# Side-chain substitutions in a minibinder against a CBM6 domain-containing protein

The target was a CBM6 domain-containing protein from Cyanophyceae, or possibly one domain of it.

Target sequence: MLKQIGSVMLVSAIALITSPANAQTCAALPVVGGSGARVQKTVSPPGAGPVVRDNWNTDFSVGRQGYRSYVATITPKNSGTYTILMNLKYSNDSVDKVFDEKVVLKQGQPYRIQGTTRIGSTPYQVNLSVGGVEAIGNTYVASVAGCR

Starting minibinder, 83 residues: VDIEGMTEAEFEALIASLDTDGLLDLIEETLDEGPSTGIVFARLGQLFAAVNELRNLTEDQARKFAELKDRFVADIEAWQASQ

In silico complex, binder last:
């Protein structure tokens, strides 16, 4: 083995080669009504009736390409307790709630949520809700990826 | 201070003019007045966001911030129940 020459090139090539055979293919989903695939939001107070709307919900477009799973990544800029919901929205007006929890998030530490759909079912949107009264005034960055 | 009556530009200028203690005092004063409108709750949220952008809060400032957040949560939950 080539340990005697200080192994200048050895390690990196082997690790890269083993990934493609089983690599999960993920693509960032565009934000509905925005640009790009990421949002940064400061949690607003909750909505009240039809006139006062909160900013807790973000929709991500799935497009025509189907995915087996959806991964939300939420990176808080402020530590705290966030109320997080993730829903898969289908064209037949049905919704699968795949996450609904209060989560303590730590500043700068990404938090990931995975929702899986059955083979043969394709949502047209992922809804991510990040809010809760405890999180009002906290800022976060969020994105959703579809993974095959 | 009448934060409900300000324009958005005036309120942003007020926030920018205040240090940590000034922001905490404004939050406390506003909560003491008994907030009851969506505009005031939204502006309280902006004040909490402004404190969240600051670094190097003293232990006393951090404790006061946490206490004010608990008061704010209680008030906004009561307001939601009344809608």
């Amino acid at each position: 083995m080539l340990k005697q020459i200080g192994s200048v090139m050895l390690v990196s090539a082997i690790a890269l080669i083993t990934s493609p055979a089983n690599a999960q293919t993920c693509a960032a989903l565009p934000v509905v009504g925005g640009s790009g695939a990421r949002v940064q939001k400061t949690v607003s107070p909750p909505g009240a009736g039809p006139v006062v709307r909160d900013n807790w919900n973000t929709d991500f477009s799935v497009g025509r390409q189907g995915y087996r799973s959806y991964v939300a990544t939420i990176t808080p800029k402020n530590s705290g307790t966030y109320t997080i919901l993730m829903n898969l929205k289908y064209s037949n007006d049905s919704v699968d709630k795949v996450f609904d929890e209060k989560v303590v998030l730590k500043q700068g530490q990404p938090y990931r949520i995975q929702g899986t759909t059955r083979i043969g079912s394709t949502p047209y949107q992922v809804n991510l809700s990040v809010g809760g009264v405890e999180a009002i005034g906290n800022t976060y960055v969020a994105s959703v990826a579809g993974c095959r | 201070v009448d934060i409900e009556g300000m324009t958005e530009a005036e309120f942003e200028a007020l926030i920018a003019s205040l240090d940590t203690d000034g922001l905490l005092d404004l939050i406390e004063e506003t909560l003491d007045e008994g907030p009851s409108t969506g505009i005031v709750f939204a502006r309280l949220g902006q004040l909490f966001a402004a404190v969240n952008e600051l670094r190097n809060l003293t232990e006393d400032q951090a404790r006061k911030f946490a206490e004010l957040k608990d008061r704010f949560v209680a008030d906004i939950e009561a307001w939601q129940a009344s809608q």

The site on the target consisted mostly of loops. One stretch, running through Pro45, Pro46, Gly47 and Ala48, offered small nonpolar surfaces and exposed backbone. Another part comprised the helical Val133 and Glu134, followed by Ile136, Gly137 and Asn138, with Asn78 nearby.

On helix 3 of the starting binder, Ala49 rested on target Gly137, and Asn52 made hydrogen bonds beside it. On helix 4, Lys69 bonded to the target's backbone, while Phe72, Val73, Ile76, Glu77, Trp79 and Gln80 lay along the surface from target Ile136 to Ala48.

All structures and outcomes described here were computed, and none was measured in an experiment. Every substitution was made in the binder, and each design was built on the best design so far and compared with it.

## Ala49→Lys + Lys69→His

With Ala49→Lys + Lys69→His, predicted binding was greatly reduced. Ala49 had sat against target Gly137, and Lys69 had donated hydrogen bonds to the backbone of target Glu134 and Ile136. The variant could not be placed reliably on the target. A long, charged lysine may not fit where a methyl group did, and histidine has less reach than lysine, but the two effects could not be separated.

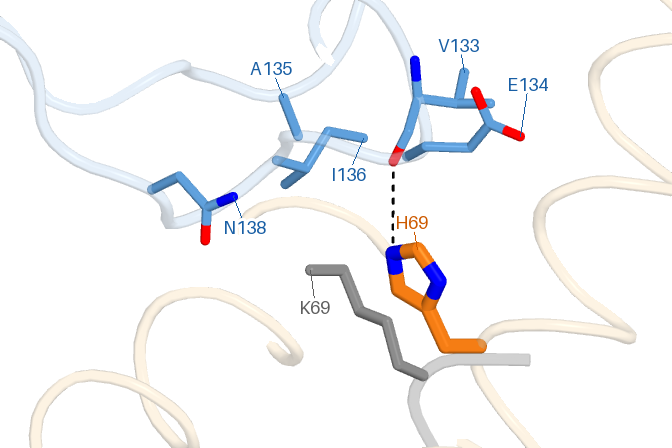
Lys69→His near target Glu134 and Ile136, with the old side chain in gray, the new one in orange and the target's residues in blue. Dashes in these pictures mark polar contacts in a single prediction; the discussion ignores those that don't recur across predictions.

## Asn52→Tyr + Val73→Leu

The design carrying Asn52→Tyr + Val73→Leu was predicted to bind worse than the start. Asn52 had touched target Asn78 and hydrogen-bonded to target Asn138 and the Gly137 backbone, while Val73 had met target Val133. No dependable binding pose emerged afterwards. Tyrosine cannot reproduce the bonding geometry of a short amide, and leucine needs more room than valine, so either could have been responsible.

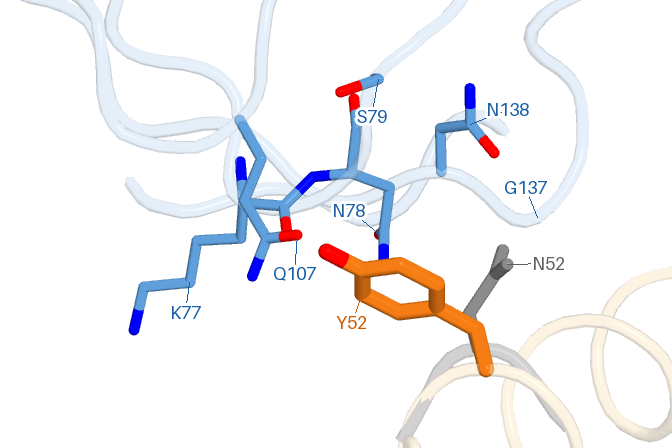
Asn52→Tyr, overlaid on the earlier design's pose, with target Asn78, Gly137 and Asn138.

## Val73→Phe

On its own, Val73→Phe sharply reduced predicted binding. Valine had made a compact hydrophobic contact with target Val133, whereas with phenylalanine the binder's position became uncertain. Both side chains are nonpolar, so size and shape are the likely explanation. Where a helix lies close to its partner, a rigid ring can hold the neighbouring residues away too.

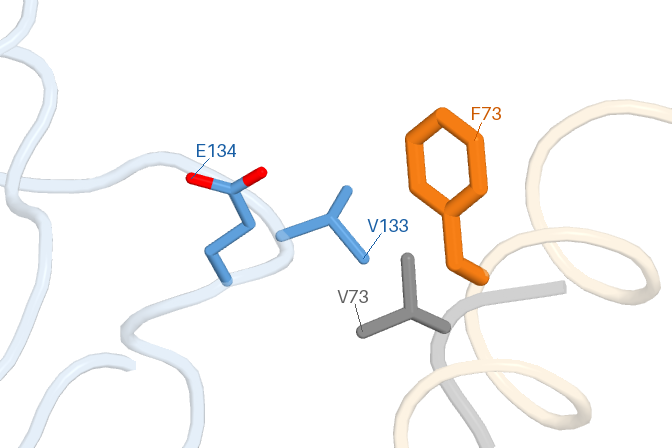
Val73→Phe beside target Val133 and Glu134.

## Phe72→Arg + Val73→Phe

The pair Phe72→Arg + Val73→Phe was predicted to bind far worse than the start. The original residues had covered target Ile136 and Val133, respectively, and the variant yielded no trustworthy complex. Charged arginine is generally a poor partner for isoleucine. However, Val73→Phe had been very damaging alone, so this design said little about position 72.

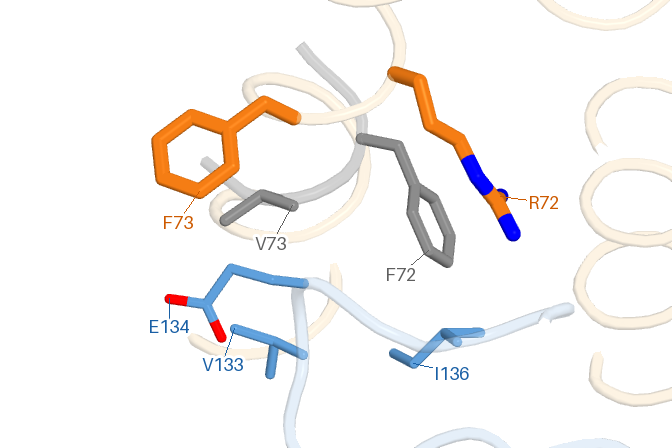
Phe72→Arg + Val73→Phe with target Val133, Glu134 and Ile136.

## Ala49→Leu + Trp79→Tyr

Predicted binding fell steeply with Ala49→Leu + Trp79→Tyr. Ala49 had lain against target Gly137 and Trp79 against target Ala48, but the new model was too uncertain to assign contacts. Glycine has no side chain and lets a helix approach closely, which may leave no room for leucine. The smaller ring at position 79 could also have contributed.

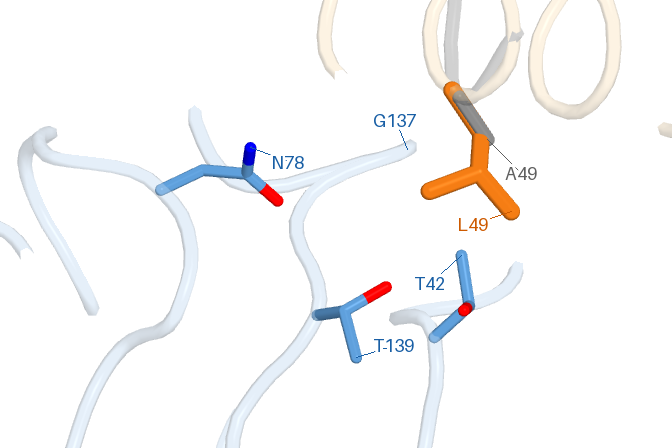
Ala49→Leu, superimposed on the earlier design's pose, near target Thr42, Asn78, Gly137 and Thr139.

## Trp79→Phe

Trp79→Phe left predicted binding essentially unchanged. Phenylalanine touched target Ala48 as tryptophan had, although binder Ile76 lost its contact with target Pro45. A single aromatic ring seemed enough to cover so small a partner. With no clear gain, the substitution was not carried forward.

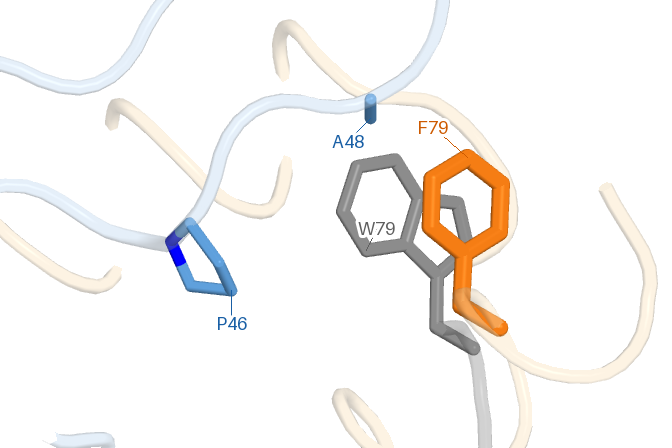
Trp79→Phe next to target Pro46 and Ala48.

## Gly22→Gln + Lys69→Arg

Combining Gly22→Gln + Lys69→Arg gave a design predicted to bind much worse, so the start remained the best design so far. Gly22, on helix 2, had made no consistent contact, whereas Lys69 had bonded to the backbone of target Glu134 and Ile136. The variant had no reliable pose. Arginine keeps the positive charge, but its broad, flat tip may have fitted poorly. Replacing the glycine could equally have disturbed the packing of the binder's own helices.

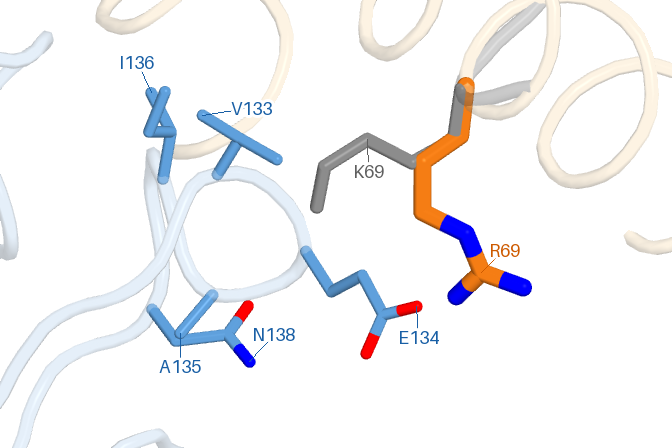
Lys69→Arg, laid over the earlier design's pose, with target Glu134, Ile136 and Asn138.

## Ala42→Asp

Ala42→Asp greatly improved predicted binding, and this became the best design so far. Both the alanine and the aspartate, on helix 3, only grazed target Pro45. Elsewhere, binder Ile76, Glu77 and Gln80 lost their respective contacts with target Pro45, Val133 and Pro46. These changes do not explain the gain. Attraction to the target's positively charged Arg53 is one possibility, though this model showed no steady contact between them.

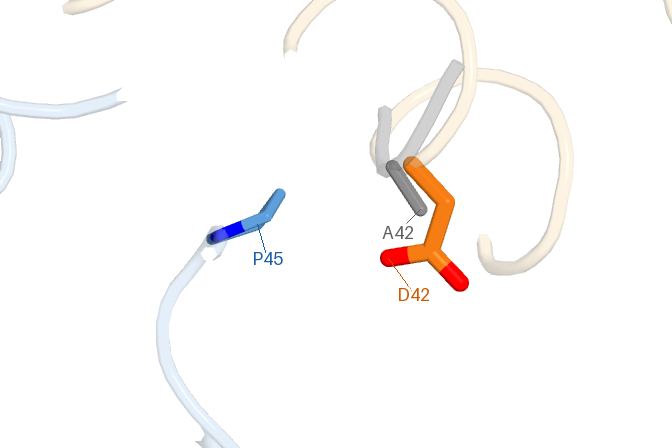
Ala42→Asp beside target Pro45.

## Gly38→Gln

Added to the Asp42 design, Gly38→Gln improved predicted binding by a wide margin. Glycine had made no lasting contact, but glutamine reached from helix 3 to hydrogen-bond with the backbone of target Pro46 and lie against target Arg53. An amide suits a loop like this, whose backbone groups are not all occupied by bonds to one another.

Binder Phe41 lost a contact with target Pro45, but the binder's far end engaged the loop more fully. Its Trp79 touched target Gly47, its Gln80 bonded to that glycine's backbone, and its Gln83 met target Ala48. In this design binder Asp42 also formed a salt bridge with target Arg53. Gln38 and Asp42 were both carried forward.

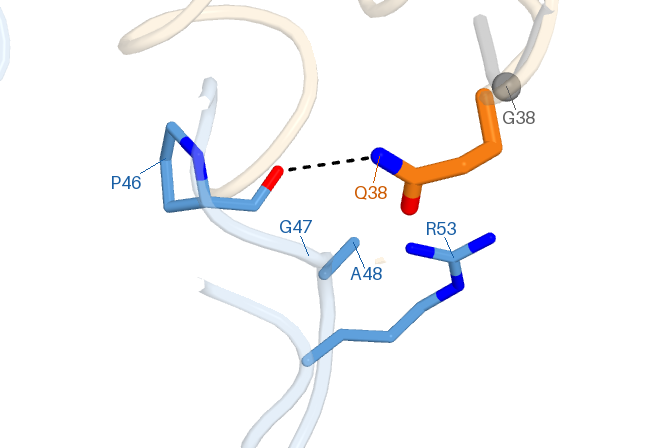
Gly38→Gln with target Pro46, Gly47, Ala48 and Arg53.

## Asp42→His

The Asp42→His design was predicted to bind far worse than the best design so far. Histidine leaned on target Pro45, and the salt bridge to target Arg53 was gone. Binder Gln38 shifted from that arginine to target Val52, while binder Trp79 and Gln80 both let go of target Gly47. The added packing apparently could not replace a charge pair that may also have kept the neighbouring contacts aligned.

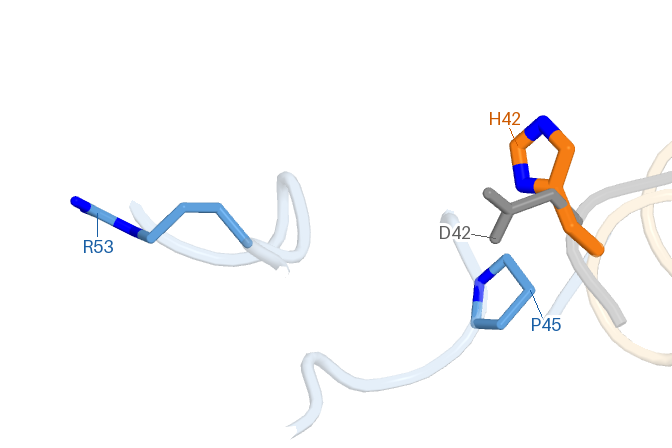
Asp42→His near target Pro45 and Arg53.

## Gln38→Asn + Ala49→Leu

Gln38→Asn + Ala49→Leu strongly reduced predicted binding. Gln38 had spanned the target's Pro46 backbone and Arg53, and Ala49 had met target Gly137. No convincing complex was obtained for the variant. Asparagine keeps the amide but is one carbon shorter, so it may have fallen short of the loop. Leu49 had already appeared in a design that fared badly, however, and crowding there could also account for the loss.

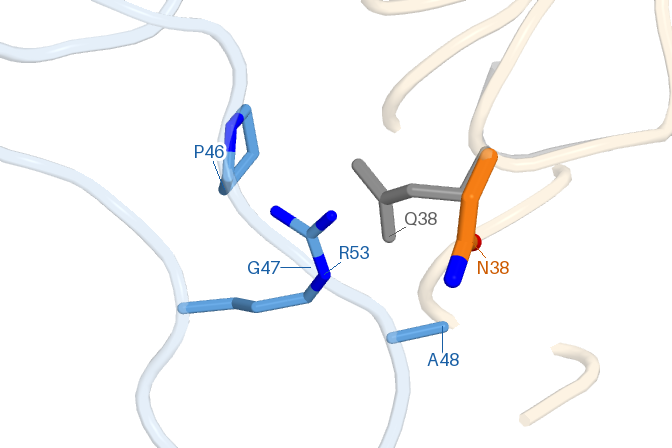
Gln38→Asn, placed on the earlier design's pose, with target Pro46, Gly47, Ala48 and Arg53.

## Ile76→Leu

Predicted binding was about the same after Ile76→Leu. Like isoleucine, leucine contacted target Pro46 and Val133, and binder Gln80 picked up a contact with target Ala48. This position, which linked the two parts of the site, appeared to tolerate different branching in a hydrophobic side chain of equal size. Ile76 was retained.

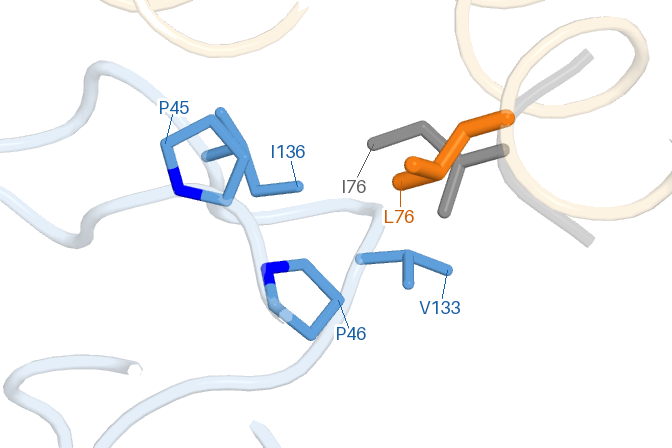
Ile76→Leu among target Pro45, Pro46, Val133 and Ile136.

## Asp42→Asn

With Asp42→Asn, the binder was predicted to bind worse. Asparagine made no salt bridge with target Arg53 and merely brushed target Pro45. Binder Gln38 left the arginine for target Val52 and gained a hydrogen bond to the target's Ala48 backbone, while binder Trp79 and Gln80 lost their hold on target Gly47.

Asparagine is nearly the same shape as aspartate but neutral, which makes the comparison informative. Alanine, histidine and asparagine all fared worse than aspartate here, suggesting that the negative charge was what mattered.

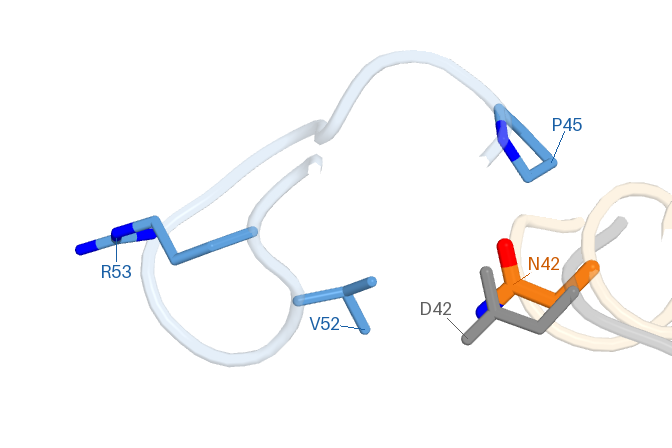
Asp42→Asn with target Pro45, Val52 and Arg53.

## Phe48→Ile + Arg55→Gly

Phe48→Ile + Arg55→Gly improved predicted binding, and both joined Gln38 and Asp42 in the best design so far. Phe48 had only skimmed target Ile136 and Gly137, whereas isoleucine settled against that glycine. Binder position 55, in a loop, had no stable contact before or after. The smaller side chain may have seated helix 3 better, or glycine may have relaxed the loop, but neither was tested alone.

Binder Lys69 also lost its hydrogen bonds to the backbone of target Glu134 and Ile136. They seemed dispensable here, which is a reason for caution in blaming the earlier position 69 results on their loss.

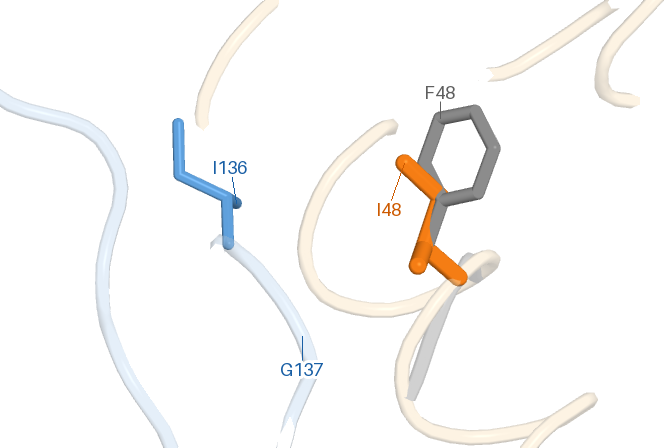
Phe48→Ile beside target Ile136 and Gly137.

## Phe72→Tyr + Ile76→Pro

After Phe72→Tyr + Ile76→Pro, predicted binding was much reduced. Phe72 had covered target Ile136, and Ile76 had touched target Pro45, Pro46 and Val133. The variant's placement was unreliable. Proline lacks the backbone hydrogen needed within a helix and may have distorted helix 4, though tyrosine's hydroxyl could also have been unwelcome at a nonpolar contact.

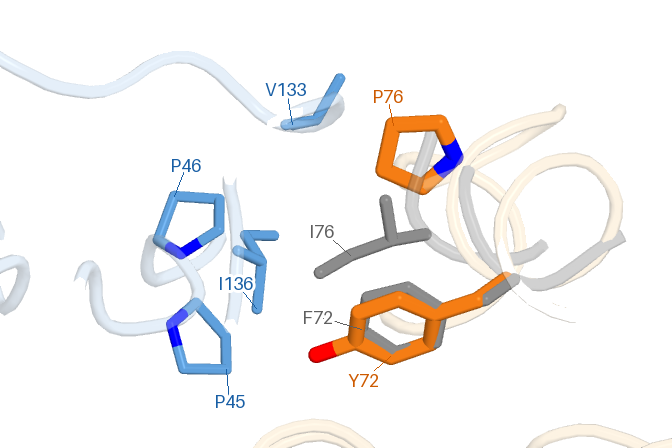
Phe72→Tyr + Ile76→Pro, overlaid on the earlier design's pose, with target Pro45, Pro46, Val133 and Ile136.

## Gln38→Val + Asn52→Thr

The design with Gln38→Val + Asn52→Thr was predicted to bind far worse and was not kept. Gln38 had hydrogen-bonded to target Pro46, and Asn52 to target Gly137 and Asn138. The new complex was too uncertain to interpret. Valine's side chain cannot form hydrogen bonds and threonine has less reach than asparagine, so helix 3 may have lost polar anchors at both ends. The share due to each is unknown.

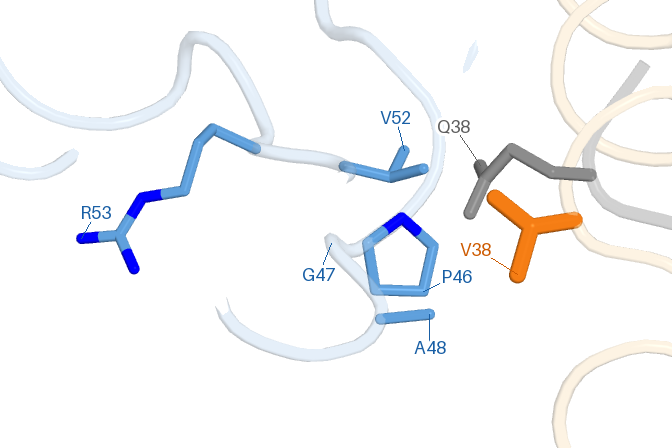
Gln38→Val near target Pro46, Gly47, Ala48, Val52 and Arg53.

## The best design overall

The best design carried Gly38→Gln + Ala42→Asp + Phe48→Ile + Arg55→Gly. It was predicted to bind far better than the start, and its interface was modelled with confidence.

Final sequence: VDIEGMTEAEFEALIASLDTDGLLDLIEETLDEGPSTQIVFDRLGQLIAAVNELGNLTEDQARKFAELKDRFVADIEAWQASQ

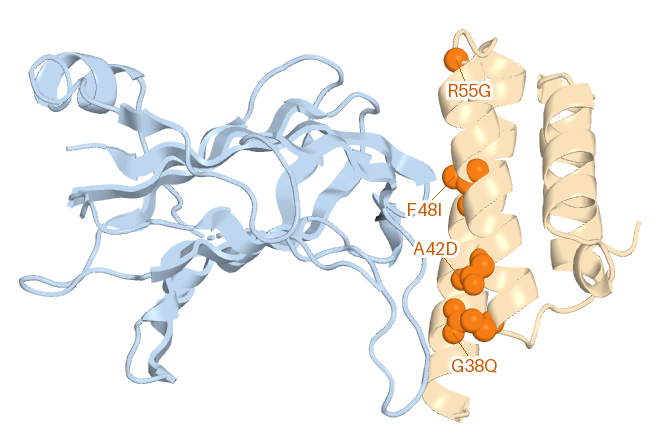
The whole final complex, with the target in pale blue, the binder in pale orange and the side chains that differ from the start as orange spheres.

## What this target wants from a binder

The predictions favor polar side chains facing the target's Pro46 loop and Arg53. The clearest evidence was for glutamine at binder position 38, long enough to bond to the loop's backbone, and a negatively charged aspartate at 42 to pair with the arginine. Around target Gly137, they favor compact packing from binder Ile48 and Ala49, with hydrogen bonds from binder Asn52, although these preferences rest on paired substitutions, as does that for binder Gly55.

On helix 4, the favored face is largely hydrophobic: Phe72 against target Ile136, a small Val73 against target Val133, isoleucine or leucine at 76, and tryptophan or phenylalanine at 79. Binder Gln80 adds a hydrogen bond to the backbone of target Gly47.

The predictions argue most directly against removing the charge at binder position 42 or putting a bulky ring at 73. Less certainly, they discourage shortening the side chain at 38, enlarging it at 49, replacing the binder's Asn52 or Lys69, and introducing proline into helix 4.